# Side-chain replacements in a minibinder against a Bacteroidota four-helix bundle

The surface covered by the binder joined two distant stretches of the target, a four-helix bundle protein from Bacteroidota. One was a helix near the C-terminus, with hydrophobic side chains set among serines and charged residues. The other lay near the N-terminus, where a loop ran into a helix.

Target sequence: MAGYYKPKGNVLLDKSYQFAVRIEKLSESLNKERKFNIAGQIGRSGTAIGALSREAQRAESDKDFVHKLNIALKEADETQFWLNLAGDCGYIVKEEHDSLFSSCDELIRLLVSIINSKKRNF

Starting binder, 64 residues: VEKILEFARELPPETAVLLLIYFYENDEIDGEAFREIAARMSPEQRALLREQGTSEKVRRALAQ

In silico complex, binder last:
């Protein structure tokens, strides 16, 4: 791996980027198998989690920060939908489905924890 | 403290450590809460906390 991304020490940013790399590779694999609709959908939603999390670091307020992370949370939920669809259609093997689904679930739990912590300080 | 512990219980153990560091470095918790949560972690988690918690703020909190 070329290593252009530098670890930030921010657990959400670092893990969401690691997930984005895996999703991009899955999307490419699905494209090679001519599963164009699901490849596009999962690629967009799965990489948006990290993109929105990074965008949130430039939020103009705590409420804007929470708003941006809530959008990231919706993208994570959507990504789990596409992973289930890919698995149920037989496009990815159980091991790949379970690993990616679990990683996405970890991001969901991180997002919820951070959002709730920020809201407690409102 | 208890609400943070509740969320952390459903995370992989090493991720829970990184989240604790995140909360302390971002002033979401104070040093007392940081130390209380750290004390409830496993020996493996506390070792990772020392390894990953390299900022002076975290190091000072762990020294107490």
């Amino acid at each position: 791996m070329a290593g252009y991304y530098k670890p930030k020490g921010n657990v959400l940013l670092d893990k969401s980027y690691q997930f984005a790399v895996r999703i991009e590779k899955l999307s490419e694999s699905l494209n090679k198998e001519r599963k164009f609709n699901i490849a596009g959908q999962i690629g967009r939603s799965g990489t948006a989690i990290g993109a929105l999390s990074r965008e949130a670091q430039r939020a103009e307020s705590d409420k804007d920060f929470v708003h941006k992370l809530n959008i990231a949370l919706k993208e994570a939920d959507e990504t789990q939908f596409w992973l289930n669809l890919a698995g149920d259609c037989g496009y990815i093997v159980k091991e790949e489905h379970d690993s990616l689904f679990s990683s996405c679930d970890e991001l969901i739990r991180l997002l919820v924890s951070i959002i709730n912590s920020k809201k407690r300080n409102f | 403290v208890e609400k943070i512990l509740e969320f952390a219980r459903e995370l992989p153990p090493e991720t829970a450590v990184l989240l604790l560091i995140y909360f302390y470095e971002n002033d979401e918790i104070d040093g007392e809460a940081f130390r209380e949560i750290a004390a409830r972690m496993s020996p493996e988690q506390r070792a990772l906390l020392r390894e990953q918690g390299t900022s002076e703020k975290v190091r000072r909190a762990l020294a107490q």

All structures and rankings here were computed, and none was confirmed by experiment.

At the start, the binder's second helix laid Thr15, Leu18, Leu19, Tyr22 and Phe23 across a patch centred on target Val11, Leu110 and Ile114. Binder Phe7, in the first helix, rested against target Val112 and Ser113. At the edges, binder Glu10 and Glu28 formed salt bridges with target Arg109 and Lys118, respectively. Each candidate was made by replacing binder residues in the running best and was compared with it.

## Phe23→Asn and Glu36→Arg

With Phe23→Asn and Glu36→Arg, the candidate ranked higher than the start and became the running best. Phe23 had covered target Ser113, Ile114 and Ser117, whereas Asn only grazed Ser117. Position 36, in the third helix, made no lasting contact with either side chain.

The binder also shifted. Its Phe7 reached target Ser117 and Arg120 and its Leu11 met Ser113, while its Glu10 and Leu11 left Arg109. Removing the bulky ring may have allowed this new seating, although neither replacement was tested alone.

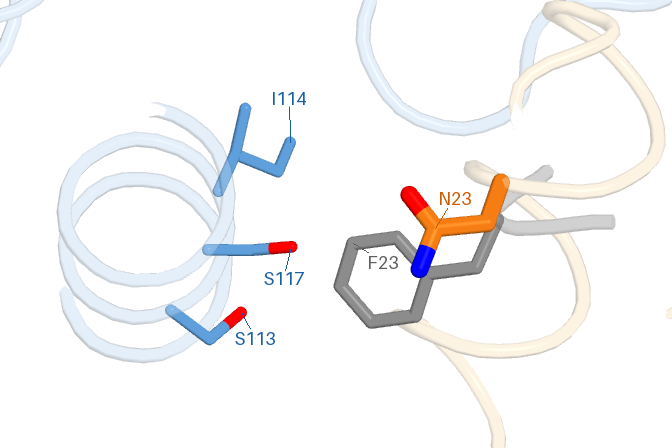
Phe23→Asn beside target Ser113, Ile114 and Ser117, with the old side chain in gray, the new one in orange and target residues in blue. These views use one predicted model apiece and draw its polar contacts as dashes; the text goes by what most predictions agree on, which may be fewer bonds.

## Glu10→Gln, Glu14→Ile and Asn23→Asp

The combination of Glu10→Gln, Glu14→Ile and Asn23→Asp ranked lower. Gln10 lost a faint contact with target Arg120, Ile14 traded a salt bridge to Arg109 for a brush with Glu106, and Asp23 still grazed Ser117. Binder Phe7 also slipped off target Asn116 and Ser117, and Leu11 off Ser113. That broader loosening may have mattered more than any one charge.

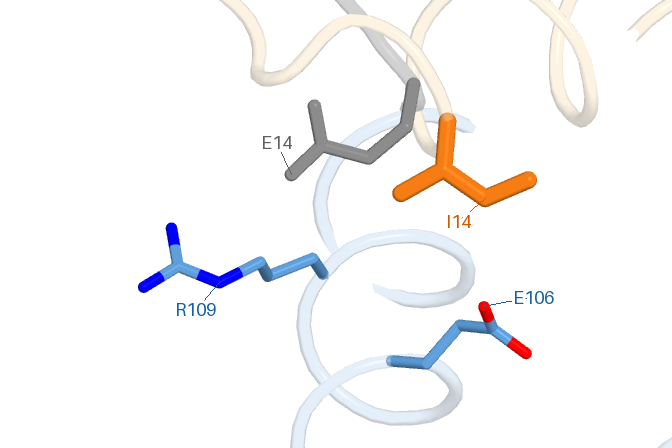
Glu14→Ile with target Glu106 and Arg109.

## Ala8→Leu and Pro12→Val

Ala8→Leu together with Pro12→Val ranked higher, and both were carried forward. The contacts did not explain the gain. Position 8, in the first helix, stayed clear of the target, and Val12, in the following loop, touched target Arg109 less than proline had. An effect on the binder's own fold was possible.

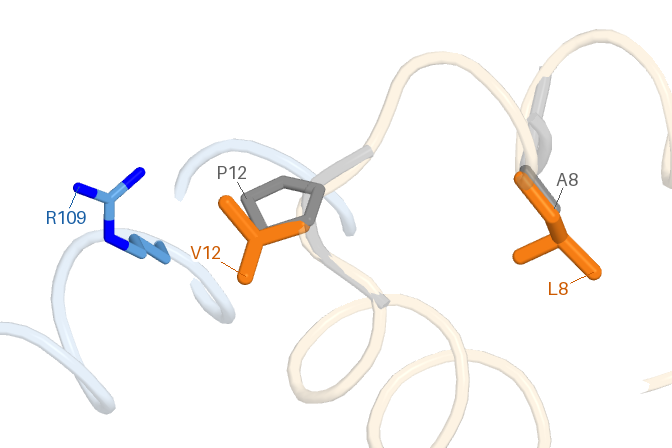
Pro12→Val and Ala8→Leu, shown with target Arg109.

## Leu11→His and Thr15→Val

Introducing Leu11→His and Thr15→Val gave a candidate that ranked far lower, with no reliable placement on the target. Leu11 had leaned from the loop onto target Ser113, and Thr15 had lain against Arg109. Histidine brought a polar ring to a snug aliphatic contact, while valine removed a hydroxyl beside a charged residue. Either could have been responsible.

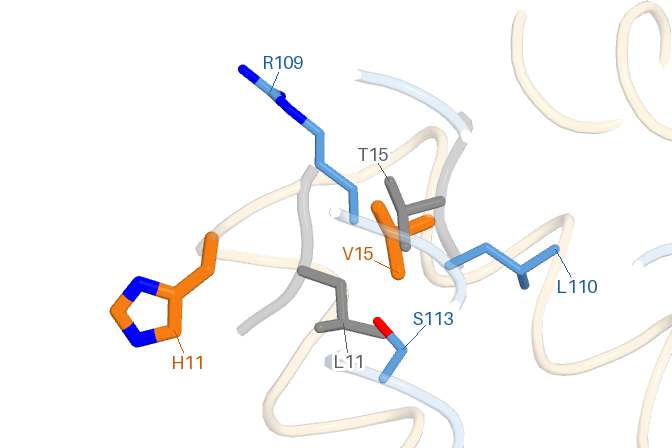
Thr15→Val and Leu11→His near target Arg109, Leu110 and Ser113.

## Leu19→Val and Glu25→Asp

Leu19→Val and Glu25→Asp, each a shortening by one carbon, ranked far lower. Leu19 had sat against target Ser113 and Ile114, but valine only skimmed Leu110 and Ser113. Glu25 had hydrogen-bonded to the backbone of target Asn10 and Val11, whereas aspartate kept just a contact with Gly9. Binder Ile21 lost target Val11 too, though Phe7 and Tyr22 picked up contacts. Both replacements preserved the chemistry, so reach was the likely problem.

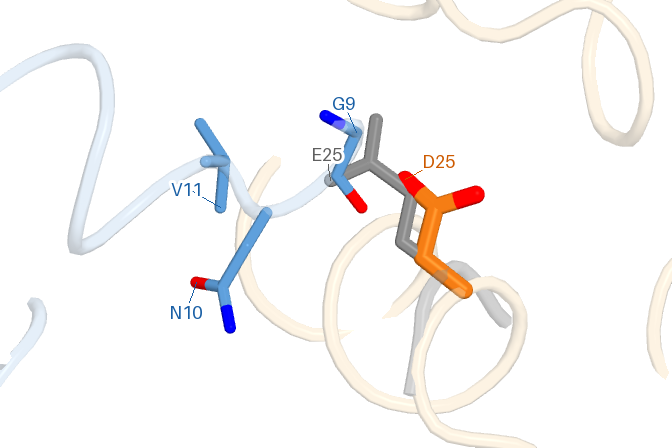
Glu25→Asp beside target Gly9, Asn10 and Val11.

## Phe7→Tyr, Thr15→Gln and Asn26→Lys

The candidate carrying Phe7→Tyr, Thr15→Gln and Asn26→Lys ranked far lower. Tyr7 stayed against target Arg120 and Phe122 and hydrogen-bonded to Asn116. Gln15 bonded to the backbone of target Arg109, and Lys26, in the second helix, exchanged a hydrogen bond with target Asn10 for one with Gln57. These reasonable-looking contacts did not account for the drop, though losing the Asn10 bond may have contributed.

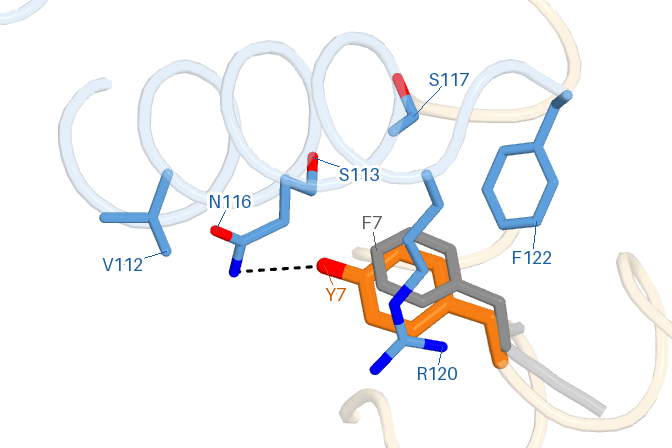
Phe7→Tyr among target residues including Ser113, Asn116, Arg120 and Phe122.

## Phe7→Met, Glu10→Tyr and Gln52→Leu

Phe7→Met, Glu10→Tyr and Gln52→Leu sent the candidate far lower, and its position on the target became uncertain. In the running best, Phe7 lay against target Asn116, Ser117, Arg120 and Phe122, and Glu10 formed a salt bridge with Arg120. Gln52, in the fourth helix, hydrogen-bonded to target Lys15. An aromatic ring, a charge and a polar amide were removed at once, so their costs could not be separated.

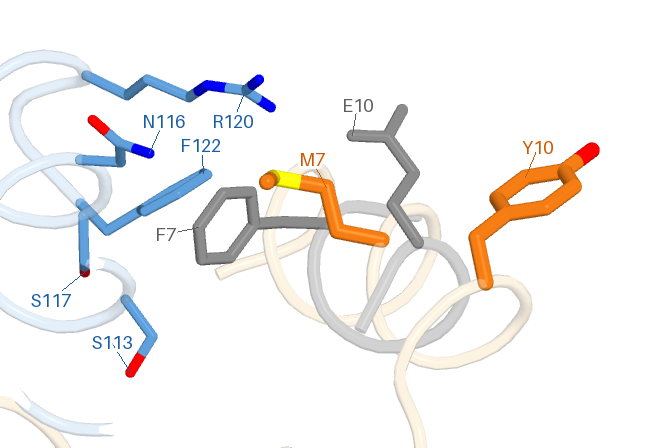
Phe7→Met and Glu10→Tyr laid onto the earlier design's pose, near target Asn116, Arg120 and Phe122.

## Lys3→Tyr and Phe7→Ser

Paired, Lys3→Tyr and Phe7→Ser ranked far lower. Ser7 offered a hydrogen bond to target Ser113 in place of the ring's broad contact, and position 3 went from grazing Phe122 to grazing Ser113. The binder shifted toward target Glu106, with its Ile4 leaving Phe122 and its Glu10 leaving Arg120. This suggested that a large side chain at position 7 helped hold the first helix against the target's C-terminal end.

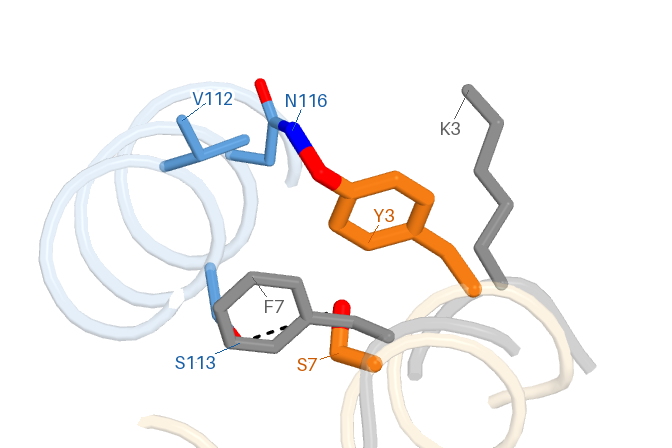
Phe7→Ser and Lys3→Tyr with target Val112, Ser113 and Asn116, the old binder laid onto the new pose.

## Phe7→Asn and Tyr22→His

A far lower ranking followed Phe7→Asn and Tyr22→His, and no dependable binding arrangement emerged. Besides losing the ring at position 7, the candidate gave up the contacts of Tyr22 with target Val11, Leu12 and Ile114. That tyrosine had bridged both stretches of the site, and the smaller, more polar histidine was probably a poor match for three aliphatic partners.

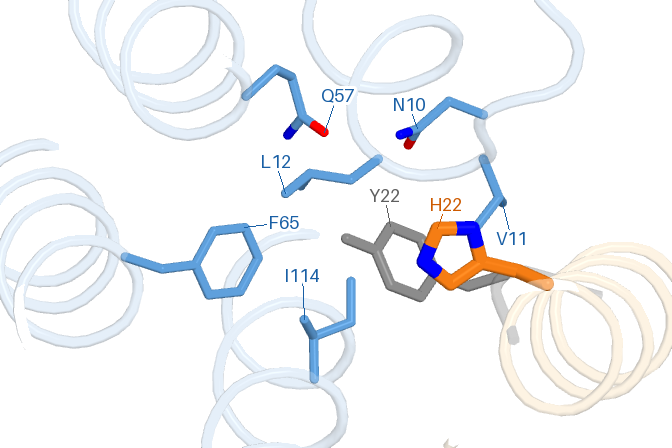
Tyr22→His among target residues including Val11, Leu12 and Ile114.

## Leu18→Trp and Glu25→Val

Leu18→Trp with Glu25→Val also ranked far lower, leaving the complex poorly defined. Leu18, in the middle of the second helix, had fitted against target Lys15, Glu106 and Leu110, where tryptophan may have been too bulky. Valine had no way to reproduce the side-chain hydrogen bonds from Glu25 to the backbone of target Asn10 and Val11.

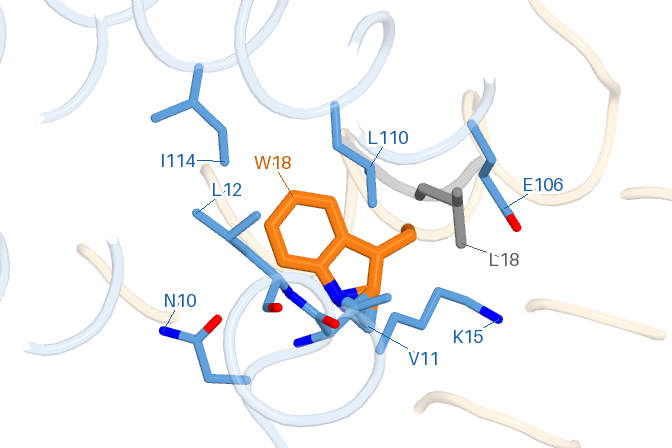
Leu18→Trp among target residues including Val11, Lys15, Glu106 and Leu110.

## Ile4→Thr, Glu10→Trp and Leu18→Tyr

After Ile4→Thr, Glu10→Trp and Leu18→Tyr, the candidate ranked far lower and could not be placed with confidence. Threonine offered less hydrophobic surface where Ile4 had met target Phe122, and tryptophan could not form the salt bridge to Arg120. Tyrosine put another rigid ring where leucine had fitted against target Leu110. Any of the three might have hurt.

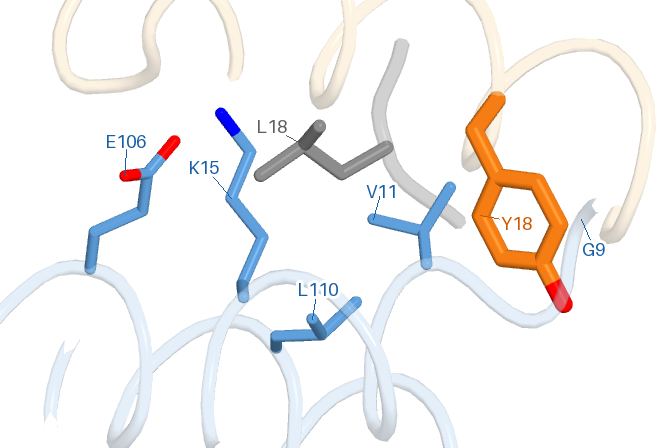
Leu18→Tyr near target Val11, Lys15, Glu106 and Leu110.

## Glu25→Lys and Glu28→Arg

The charge reversals Glu25→Lys and Glu28→Arg ranked far lower, without a well-defined docking position. Glu28, in the loop after the second helix, had paired with target Lys118, which would be expected to repel arginine. Lys25 could not accept hydrogen bonds from the target's backbone amides, a role that suited the glutamate's carboxylate.

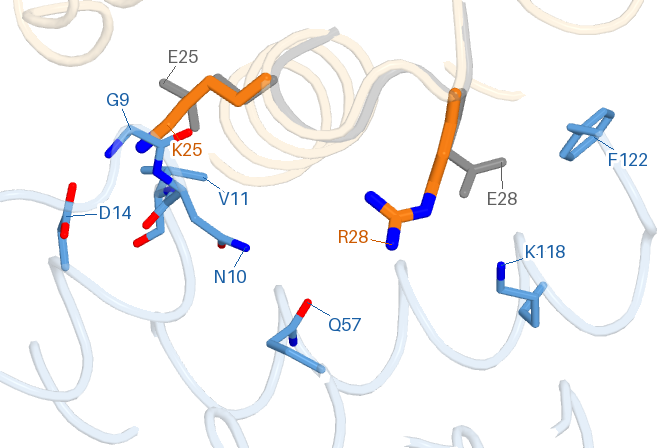
Glu28→Arg and Glu25→Lys laid onto the earlier design's pose, near target Asn10, Val11 and Lys118.

## Phe7→Leu and Leu18→Asn

Combining Phe7→Leu with Leu18→Asn put the candidate far lower, with its placement unresolved. Leucine kept position 7 hydrophobic but lacked the flat face that had met target Arg120 and Phe122. Asparagine, though close to leucine in shape, presented a polar amide to target Leu110. Both changes plausibly weakened the packing.

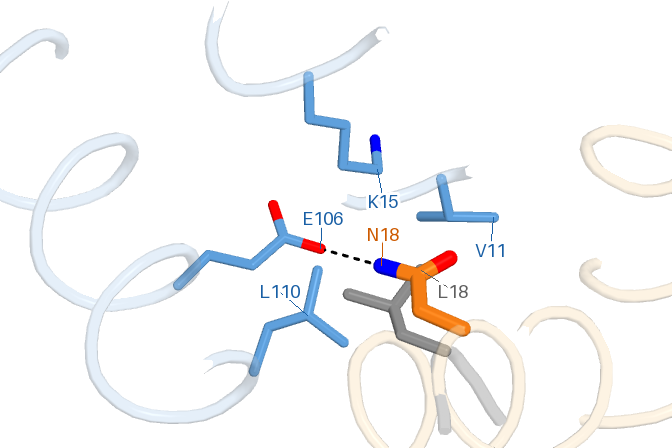
Leu18→Asn with target Val11, Lys15, Glu106 and Leu110.

## Thr15→Asp and Glu28→Met

Thr15→Asp and Glu28→Met ranked lower. Asp15 kept the contact with target Arg109 and added a salt bridge, while Met28 lost the salt bridge to Lys118 and only brushed that residue. The exchange was unfavorable overall, either because the Lys118 pairing was worth more or because aspartate suited position 15 less well than threonine.

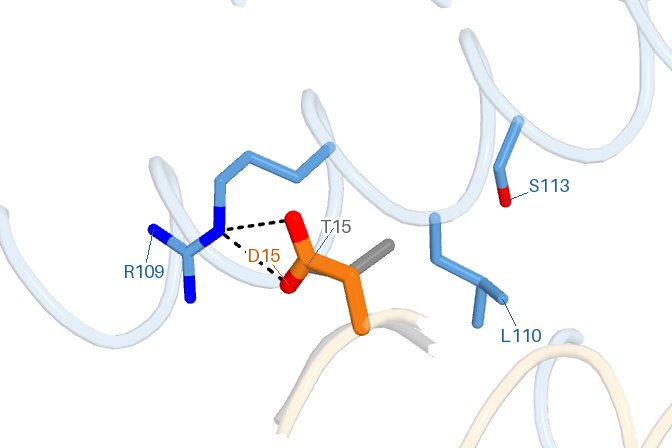
Thr15→Asp beside target Arg109, Leu110 and Ser113.

## Ile4→Trp and Asn26→His

With Ile4→Trp and Asn26→His, the candidate came out far lower. Trp4 retained target Phe122 and also reached Ser117. His26 kept a hydrogen bond to target Asn10 and added one to Gln57. The contacts alone gave no reason for the fall. Both side chains were larger than those they replaced, so crowding was conceivable.

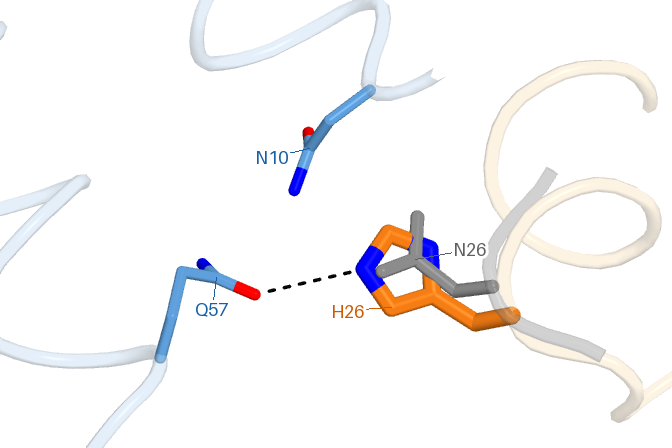
Asn26→His with target Asn10 and Gln57.

## Leu18→Met and Glu25→Pro

The pair Leu18→Met and Glu25→Pro ranked far lower and yielded no trustworthy model of the complex. Methionine was a mild change against target Leu110, though unbranched and more flexible. Proline removed the carboxylate that had bonded to the backbone of target Asn10 and Val11, and could also have distorted the second helix. It was the likelier cause, but was not tested alone.

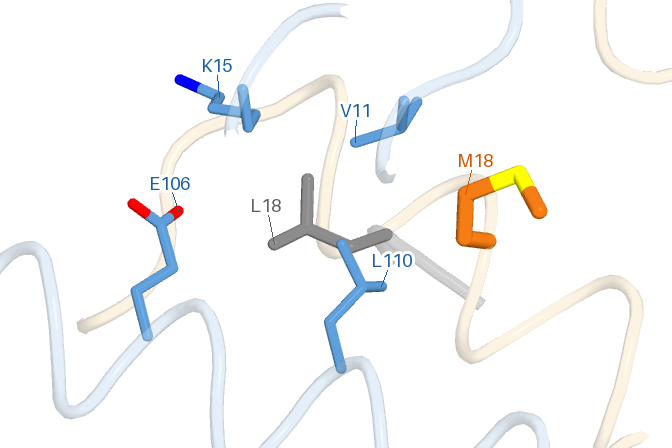
Leu18→Met near target Val11, Lys15, Glu106 and Leu110.

## Phe7→Tyr, Glu14→Ser and Asn23→Leu

Phe7→Tyr, Glu14→Ser and Asn23→Leu ranked higher, and all three entered the running best. Tyr7 kept the ring against target Asn116, Arg120 and Phe122, hydrogen-bonded to Asn116, and met Ser113 in place of Ser117. Glu14 no longer had a lasting target contact, and serine made none either. Leu23 grazed target Ser117 as asparagine had, while binder Leu19 now reached that serine.

The added hydrogen bond may have helped, but it had also formed in the far lower candidate with Gln15 and Lys26. Tyrosine was thus compatible with this site, without being established as the source of the gain.

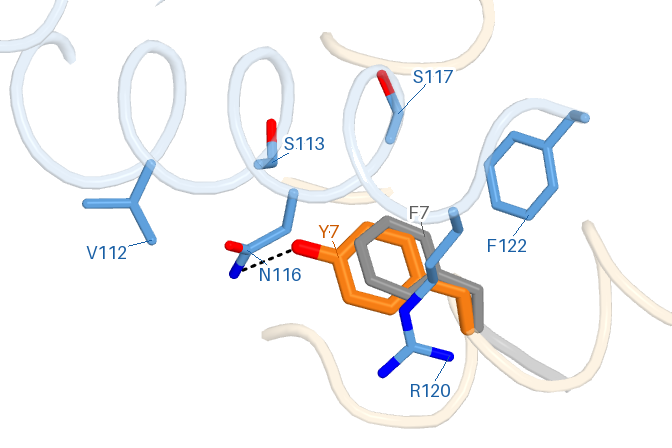
Phe7→Tyr with target residues including Ser113, Asn116, Arg120 and Phe122.

## Tyr7→Phe and Leu18→Gly

Tyr7→Phe together with Leu18→Gly ranked far lower. Gly18 gave up target Lys15 and Glu106 and only skimmed Val11. The binder shifted, returning Phe7 to target Val112 and Ser113 and moving the Glu10 salt bridge from Arg120 to Arg109, much as at the start. Since phenylalanine had served in earlier running bests, the likelier cause was glycine, which left a gap and tends to destabilize helices.

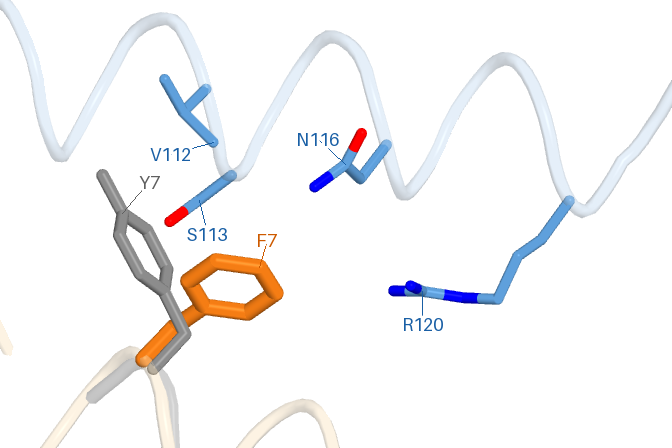
Tyr7→Phe with target Val112, Ser113, Asn116 and Arg120, the old binder laid onto the new pose.

## The overall best and what the target wants

The overall best carried Phe7→Tyr, Ala8→Leu, Pro12→Val, Glu14→Ser, Phe23→Leu and Glu36→Arg relative to the start. It ranked far higher than the starting design, and its interface was predicted with confidence.

Final binder: VEKILEYLRELVPSTAVLLLIYLYENDEIDGEAFRRIAARMSPEQRALLREQGTSEKVRRALAQ

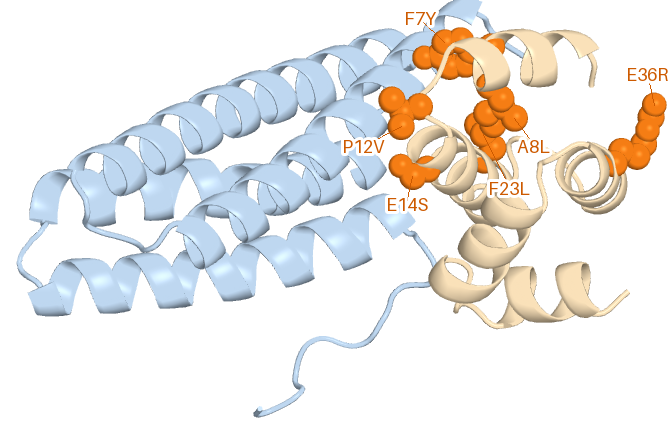
The final complex, with the target in pale blue, the binder in pale orange and the side chains that differ from the start as orange spheres.

Because replacements always came in groups, the preferences at individual positions remained inferences. The predictions favored a hydrophobic face on the binder's second helix: Leu18 against target Lys15 and Glu106, Leu19 against Ser113, Ile114 and Ser117, Ile21 against Val11, and Tyr22 across Val11, Leu12 and Ile114. They also favored an aromatic ring at binder position 7 against target Asn116, Arg120 and Phe122, supported by binder Ile4 and Leu11. Position 23 did well with asparagine or leucine, both smaller than the original ring.

Around this core, the favored designs kept polar side chains of suitable reach and charge. Binder Glu25 bonded to the target backbone at Val11, Asn26 to Asn10 and Gln52 to Lys15. Binder Glu10 and Glu28 paired with target Arg120 and Lys118, and the small Thr15 lay against Arg109.

The predictions argued against losing the ring at position 7, shortening Leu19, removing the acids at positions 10 and 28, or enlarging Ile4 and Asn26 together. Every candidate that replaced Leu18 or Glu25 ranked far lower, and extra hydrogen bonds or salt bridges were no guarantee of a higher ranking.